# Antibody mutations against a lactoylglutathione lyase family enzyme

The target is a bacterial catechol 2,3-dioxygenase-like lactoylglutathione lyase family enzyme.

Target sequence: MLKKLMFVTIYVSDQDRALAFYTEKLGLEKVADNPGPDGRFLTVAASDRSVQIVLWPGDPGQGPVGVAPGPVFIESDDLRKEFDVLRSRGVRFVEPEPLDYAFGVRATALDPDGNRIELRQPKRG

Starting antibody Fv, numbered sequentially along each chain: VH: QVQLQQPGSELVRPGASVKLSCKASGYTFTGDPAHWVKQRPGQGLEWIGNIQPYNGKTNYNEKFKRKATLTVDTSSNTAYMELSSLTSEDSAVYFCTVGYNRYWGQGTSVTVSS VL: DVVMTQTPLSLPVSLGDQASISCRSSQSVVDYFGYDSLHWYLQKPGQSPKLLIYKADFRLSGVPDRFSGSGSGTDFTLKISRVEAEDLGVYFCSQGVTTPVTFGGGTKLEIK

Predicted starting complex, target first:
């Protein structure tokens, strides 16, 4: 079953300027800030922290450029089962089957316009 | 439709500097980084560094921190890399790449010759 | 620096063979999004590298489906189910999670 949103991604031209807006103007809280060659993994959230907004380098308002991450990440409690259910409903996927990775199981659904929806089953424990 | 235009070759003397250009068409330098990669003949690829175009923030491979300087002129939609104090070790092909490595220039062959 | 070790260094094949190339990283390349930040490129003689597979197993649009990537964490494989003449060249893997970005040493796919 698809359970909750994990991340949403907003593409920004300047991560520090964006952080100031989301924290100082909108009152969101910085949650993660980790370095990397393509940019910081920089997230903000509302006080309940139910969903993290990733502020990722890119062209504002254009969505992913090149092979940038998809904008929406959704948690599943049993992704291998959900993959079969969704595929039987006609949902297209990038992968022919769900894949194991370091943090659990993953798959990438495509909407009718080709937008990526990243599905994740976290490891239990 | 995306193209990164780089000069084909540069012949330079030891001790000089050279400024390599990477002009984009069909792609606009904004927030996502532009990377530069070195390849010596018969050798692998070395990452030199990148630059976030809007704010000018750079990340360098420590090996190249005193060799390369990265800039972007957003008004001309052109990324630049300046290589200083050239030696024969700097003779290589230099690539620019954007779009999280989806798009590559064809490379500039730099020859440092006495 | 994350060391990317490719094997074999040279892979002689006949056209139509299956080819398999290994890339091992000295530490995990899993990024904070949960992707394996491991990418595969083909460089043909006199050309720039071309991205084939990104994030370990996502095939770039326009790349033939005979190319597939697999693996996770530190151990990754690129497979070509039926080698064609246009597939010949040098294959590189890279990691993009830790500065500096690093590349494998390359695997030359060539006719035996």
């Amino acid at each position: 079953m698809l359970k909750k949103l994990m991340f949403v991604t907003i593409y920004v031209s300047d991560q520090d300027r964006a952080l100031a807006f989301y924290t100082e103007k909108l009152g969101l809280e910085k949650v993660a800030d980790n370095p990397g060659p393509d940019g910081r993994f920089l997230t903000v959230a509302a006080s309940d922290r139910s969903v993290q907004i990733v502020l990722w380098p890119g062209d504002p308002g254009q969505g992913p450029v090149g092979v940038a991450p998809g904008p929406v990440f959704i948690e599943s409690d049993d992704l291998r089962k959900e993959f079969d259910v969704l595929r039987s409903r006609g949902v297209r996927f990038v992968e022919p089957e769900p894949l194991d990775y370091a943090f659990g199981v993953r798959a990438t659904a495509l909407d009718p316009d080709g937008n990526r929806i990243e599905l994740r089953q976290p490891k239990r424990g | 439709q995306v193209q990164l235009q780089q000069p084909g070759s540069e012949l330079v003397r030891p001790g000089a500097s050279v400024k390599l250009s990477c002009k984009a068409s069909g792609y606009t330098f904004t927030g996502d980084p532009a990377h530069w990669v070195k390849q010596r003949p018969g050798q692998g690829l070395e990452w030199i560094g990148n630059i976030q175009p809007y704010n000018g923030k750079t990340n360098y491979n420590e090996k190249f921190k005193r060799k390369a300087t990265l800039t972007v002129d957003t008004s001309s939609n052109t990324a630049y890399m300046e290589l200083s104090s050239l030696t024969s070790e700097d003779s290589a092909v230099y690539f620019c790449t954007v779009g999280y490595n989806r798009y590559w220039g064809q490379g500039t062959s730099v020859t440092v010759s006495s | 620096d994350v060391v990317m070790t490719q094997t074999p260094l040279s892979l002689p094949v006949s056209l139509g063979d299956q080819a398999s190339i290994s890339c091992r990283s000295s530490q995990s390349v899993v990024d904070y999004f949960g992707y394996d930040s491991l990418h595969w490129y083909l460089q043909k003689p006199g050309q720039s590298p071309k991205l084939l597979i990104y994030k370990a197993d996502f095939r770039l649009s326009g790349v033939p489906d005979r190319f597939s990537g697999s693996g996770s964490g530190t151990d990754f494989t690129l497979k070509i189910s039926r080698v064609e003449a246009e597939d010949l060249g040098v294959y590189f893997c890279s990691q993009g999670v830790t500065t500096p970005v690093t590349f494998g040493g390359g695997t030359k796919l060539e006719i035996k």

All structures and binding effects here are computed predictions, plausible estimates rather than measurements.

## Step 1: heavy Y54F, light F33G

In CDR-H2, heavy Y54 rests against target S13 and hydrogen-bonds to R17. In CDR-L1, light F33 nestles among target F41, V54, W56, P69 and F73. What happens when one loses its hydroxyl and the other its side chain?

Result: The pair scores far below the incumbent, the starting design, and yields no reliable binding arrangement. Emptying a hydrophobic pocket is a likely cost, though the lost hydroxyl may also matter.

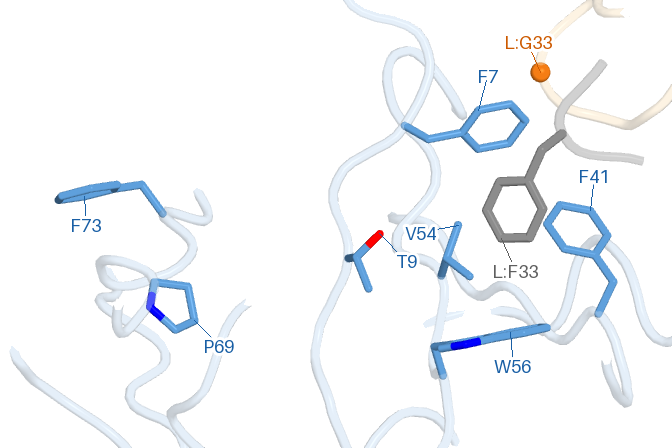
Light F33G near target F41, V54, W56 and F73, with the old side chain gray, the new one orange and target residues blue. Each close-up shows one of several predicted models, with close polar atoms joined by dashes; the text follows the consensus of the predictions, so the two can differ.

## Step 2: light D31I/V97W

Light D31 in CDR-L1 grazes target F103, and light V97 in CDR-L3 brushes target G36 and P37. How do larger hydrophobic residues fare here?

Result: They score far below the incumbent, and the complex cannot be modelled with confidence. Crowding is possible, but no contacts are available to explain the drop.

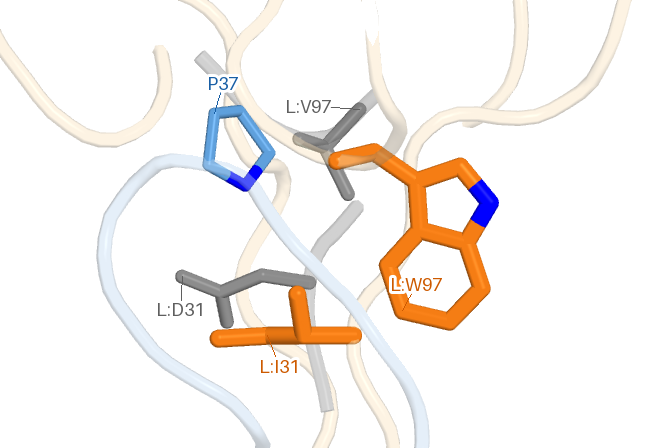
Light D31I/V97W near target P37.

## Step 3: heavy D32E, light K55D

Heavy D32 in CDR-H1 lies against target G58, while light K55 in CDR-L2 only skims target V67 and R106. What follows from lengthening the acid and reversing the lysine's charge?

Result: The variant scores below the incumbent. Its placement on the target is uncertain, leaving the cause unresolved.

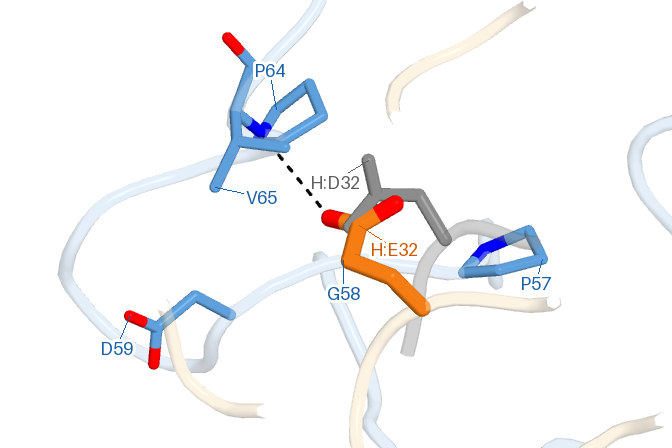
Heavy D32E near target G58, D59 and V65.

## Step 4: heavy T30K, light G34F

Heavy T30 in CDR-H1 touches target D59. Light G34 in CDR-L1 has faint contact with target Y101, F103, R106 and R120. What do a positive charge and an aromatic ring do?

Result: The design scores about level with the incumbent, which stays. Heavy K30 forms a salt bridge with D59, and light F34 meets target F7, Y101 and F103, while light V30 loses target A102. Gains and costs may cancel.

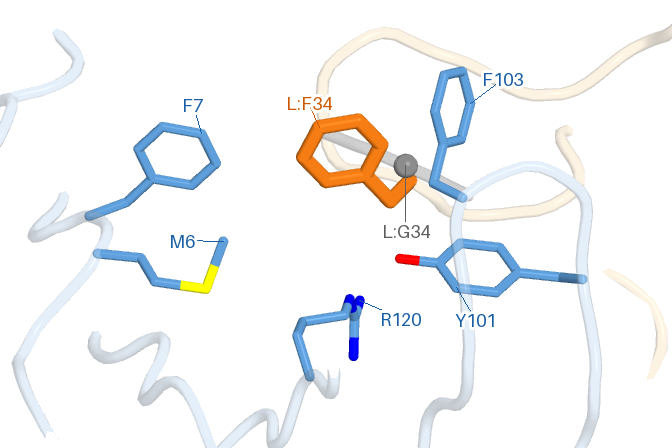
Light G34F near target F7, Y101, F103 and R120.

## Step 5: heavy Y27K/N101R

Heavy Y27 in CDR-H1 leans on target V65, and heavy N101 in CDR-H3 has no lasting target contact. What is the effect of two basic side chains?

Result: This pair scores above the incumbent and replaces it. Heavy K27 makes a salt bridge with target D59, and heavy R101 makes one with target D38. Light Y35 and Y54 also gain hydrogen bonds to the target backbone. Charge complementarity probably helps, though neither mutation is tested alone.

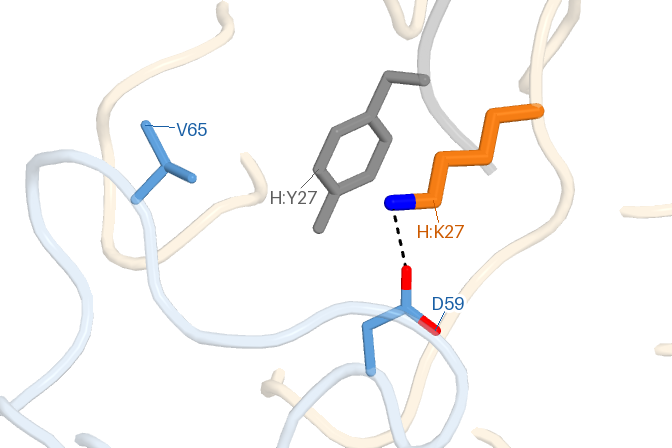
Heavy Y27K near target D59 and V65.

## Step 6: light V30E/F33L

Light V30 in CDR-L1 contacts target Y101, A102 and F103, while light F33 occupies its hydrophobic pocket. How does the loop respond to glutamate and leucine?

Result: It scores far below the incumbent, with no dependable model of the complex. Leucine may underfill the pocket, consistent with step 1, or a charge may be unwelcome beside the target's rings.

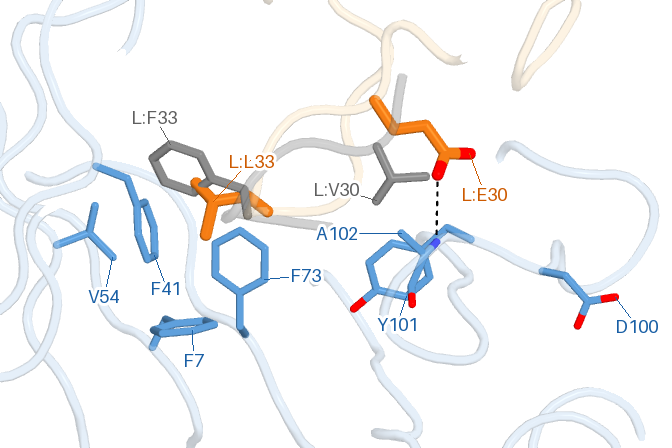
Light V30E/F33L near target F41, V54, F73, Y101 and A102.

## Step 7: heavy T30A/Y100R

Heavy T30 still touches target D59. Heavy Y100 in CDR-H3 contacts target D38, W56, V67 and A68, hydrogen-bonding to W56 and the P57 backbone. What do alanine and arginine change?

Result: Together they score below the incumbent. Heavy A30 still meets D59, and heavy R100 keeps D38, W56 and the P57 bond but loses V67, A68 and the W56 bond. The antibody shifts, breaking the links from heavy K27 to D59 and heavy H35 to D38, which may explain the decline.

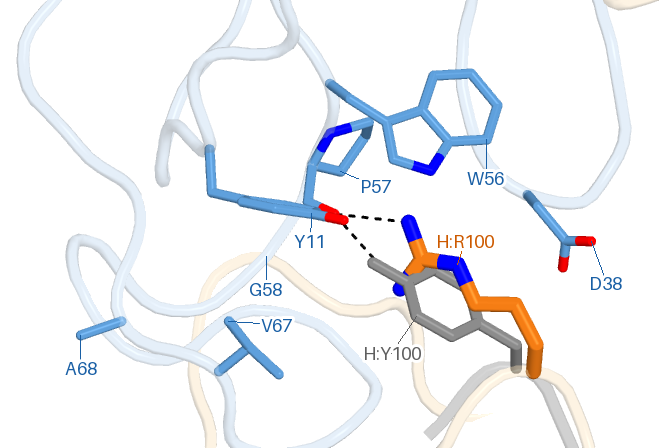
Heavy Y100R near target D38, W56, P57 and V67.

## Step 8: heavy Y100Q

Heavy Y100 again starts with its hydrogen bonds to target W56 and P57. How does glutamine compare?

Result: Glutamine scores above tyrosine, giving a new incumbent. It gives up both bonds, stays against target D38, and hydrogen-bonds to the backbone of target V67 and A68. Heavy T30, G31 and D32 all gain hydrogen bonds to target D59. A smaller, neutral residue may let both heavy loops settle more closely.

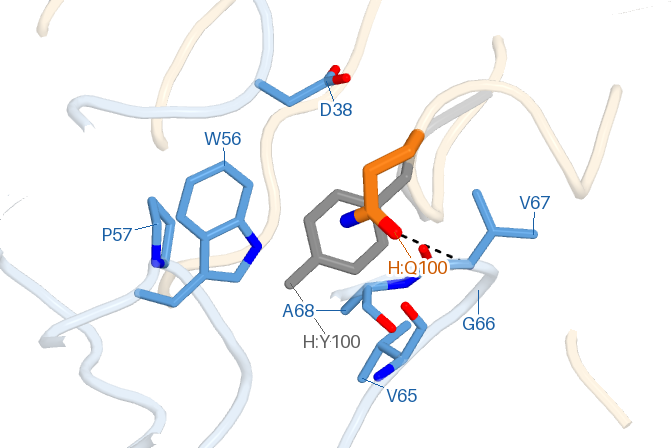
Heavy Y100Q near target D38, W56, V67 and A68.

## Step 9: heavy G31S

Heavy G31 in CDR-H1 uses its backbone to hydrogen-bond with target G58 and D59. What does a small polar side chain do here?

Result: Serine scores below the incumbent. It bonds to D59 and touches G58, but the backbone bond to G58 disappears, as do the bonds from heavy D32 to D59 and heavy N55 to target D14. This close approach seems to favor glycine.

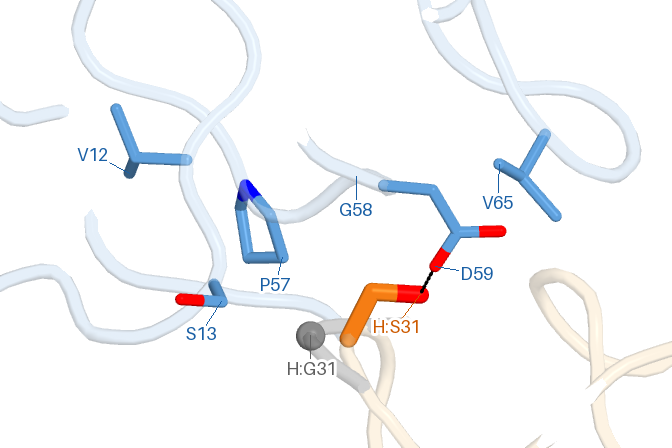
Heavy G31S near target G58 and D59.

## Step 10: light G34E/T99V

Light G34 scarcely reaches target Y101 and F103, and light T99 in CDR-L3 grazes target P37. How do glutamate and valine fare?

Result: Scoring above the incumbent, the pair is carried forward. Light E34 hydrogen-bonds to Y101, lies against F103 and forms a salt bridge with target R120. Light V99 settles against P37. Both appear chemically well matched, but their shares of the gain are unknown.

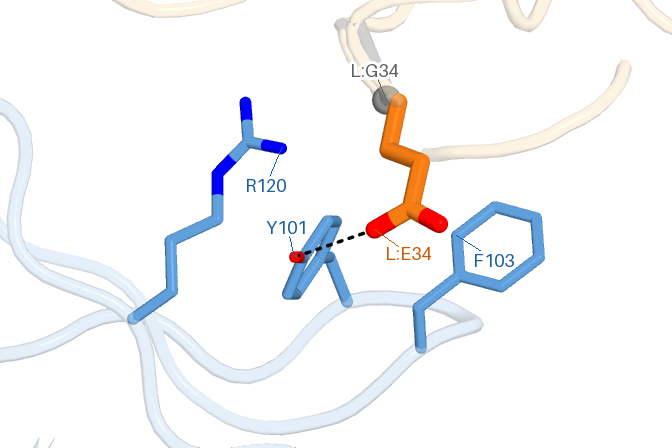
Light G34E near target Y101, F103 and R120.

## Step 11: heavy T28R

Heavy T28 in CDR-H1 has only marginal contact with target D59. What does another positive charge in this loop do?

Result: The mutation scores on a par with the incumbent and is not kept. Arginine also hardly reaches D59 and forms no salt bridge, so the position is probably too peripheral to matter much.

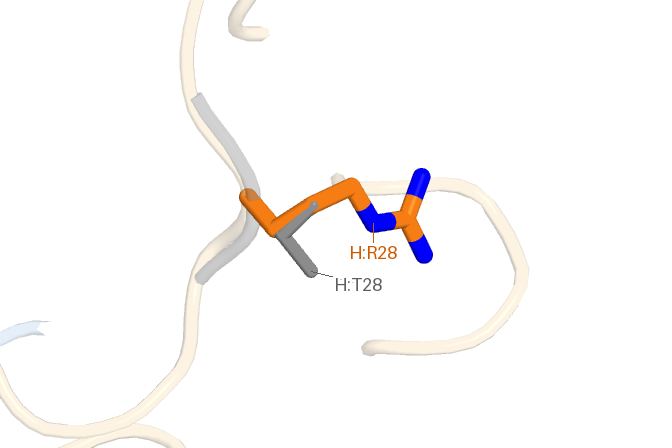
Heavy T28R, with no target residue close enough to be drawn.

## Step 12: light E34I

Light E34 engages target Y101, F103 and R120. What happens with isoleucine in its place?

Result: Isoleucine scores far below the incumbent. It touches both rings but loses the hydrogen bond and salt bridge, and heavy Y103 loses target G66. As step 4 hinted, hydrophobic contact alone seems insufficient here, and glutamate's polar interactions probably matter.

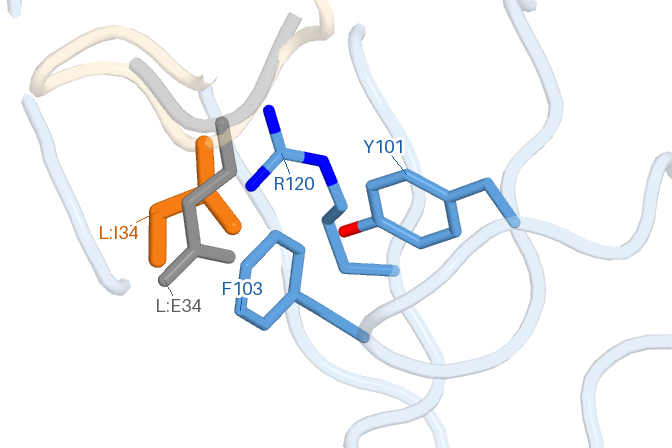
Light E34I near target Y101, F103 and R120.

## Step 13: heavy G99I, light K55Q

Heavy G99 in CDR-H3 and light K55 now both hydrogen-bond to the backbone of target V67. What comes of a branched residue at the first and a neutral one at the second?

Result: The design scores far below the incumbent. Both bonds vanish, leaving only glancing contact with V67, and neighboring contacts with target V65 and G66 are lost. Either mutation could loosen the hold on this loop.

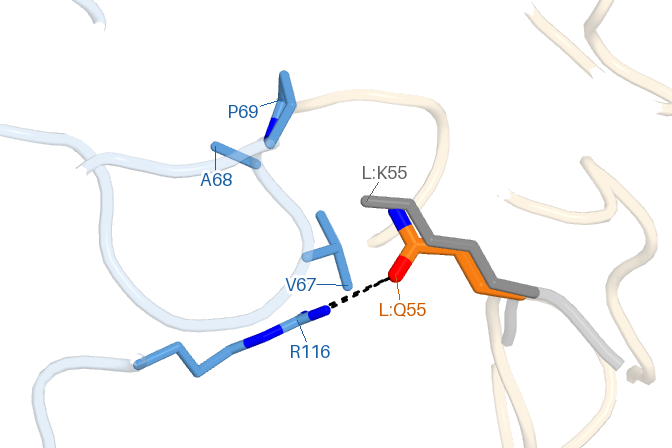
Light K55Q near target V67 and R116.

## Step 14: heavy T30D/P33Y

In CDR-H1, heavy T30 hydrogen-bonds to target D59, and heavy P33 brushes target D38 and P57. How do aspartate and tyrosine compare?

Result: They score about even with the incumbent, which stays. Heavy Y33 lies against D38 and P57, and heavy D30 and Q52 bond to target S13. Repulsion between heavy D30 and target D59 may offset these contacts.

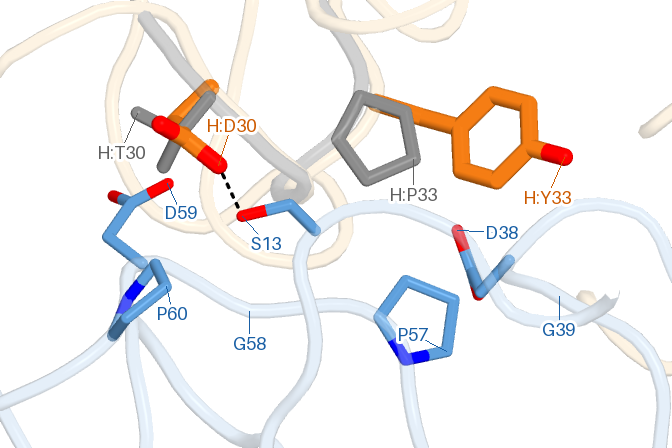
Heavy T30D/P33Y near target S13, D38, P57 and D59.

## The final design

The best design carries heavy Y27K/Y100Q/N101R and light G34E/T99V. It scores far above the start, and its interface is predicted with moderate confidence.

Final sequence: VH: QVQLQQPGSELVRPGASVKLSCKASGKTFTGDPAHWVKQRPGQGLEWIGNIQPYNGKTNYNEKFKRKATLTVDTSSNTAYMELSSLTSEDSAVYFCTVGQRRYWGQGTSVTVSS VL: DVVMTQTPLSLPVSLGDQASISCRSSQSVVDYFEYDSLHWYLQKPGQSPKLLIYKADFRLSGVPDRFSGSGSGTDFTLKISRVEAEDLGVYFCSQGVTVPVTFGGGTKLEIK

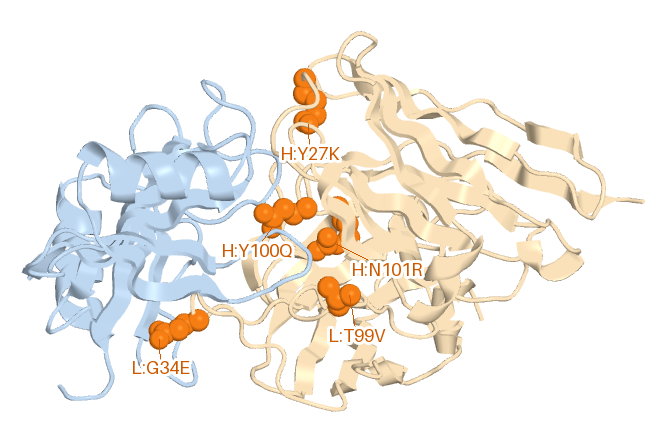
The final complex, with the target pale blue, the binder pale orange and side chains that differ from the start as orange spheres.

## What this target wants

The predictions favor charges that reach a partner: heavy K27 with target D59, heavy R101 with target D38, and especially light E34 with target R120. They favor neutral glutamine at heavy 100 and glycine at heavy 31, where backbone meets backbone.

The models also support keeping aromatic light F33 in the pocket around target F41 and W56, valine at light 99 against target P37, and heavy G99 and light K55 at the target V67 backbone, although these positions were only changed in pairs.

They argue against swapping light E34 for a hydrophobic residue, shrinking light F33 or crowding the backbone contacts. Added charge or bulk without a suitable partner brings no predicted benefit.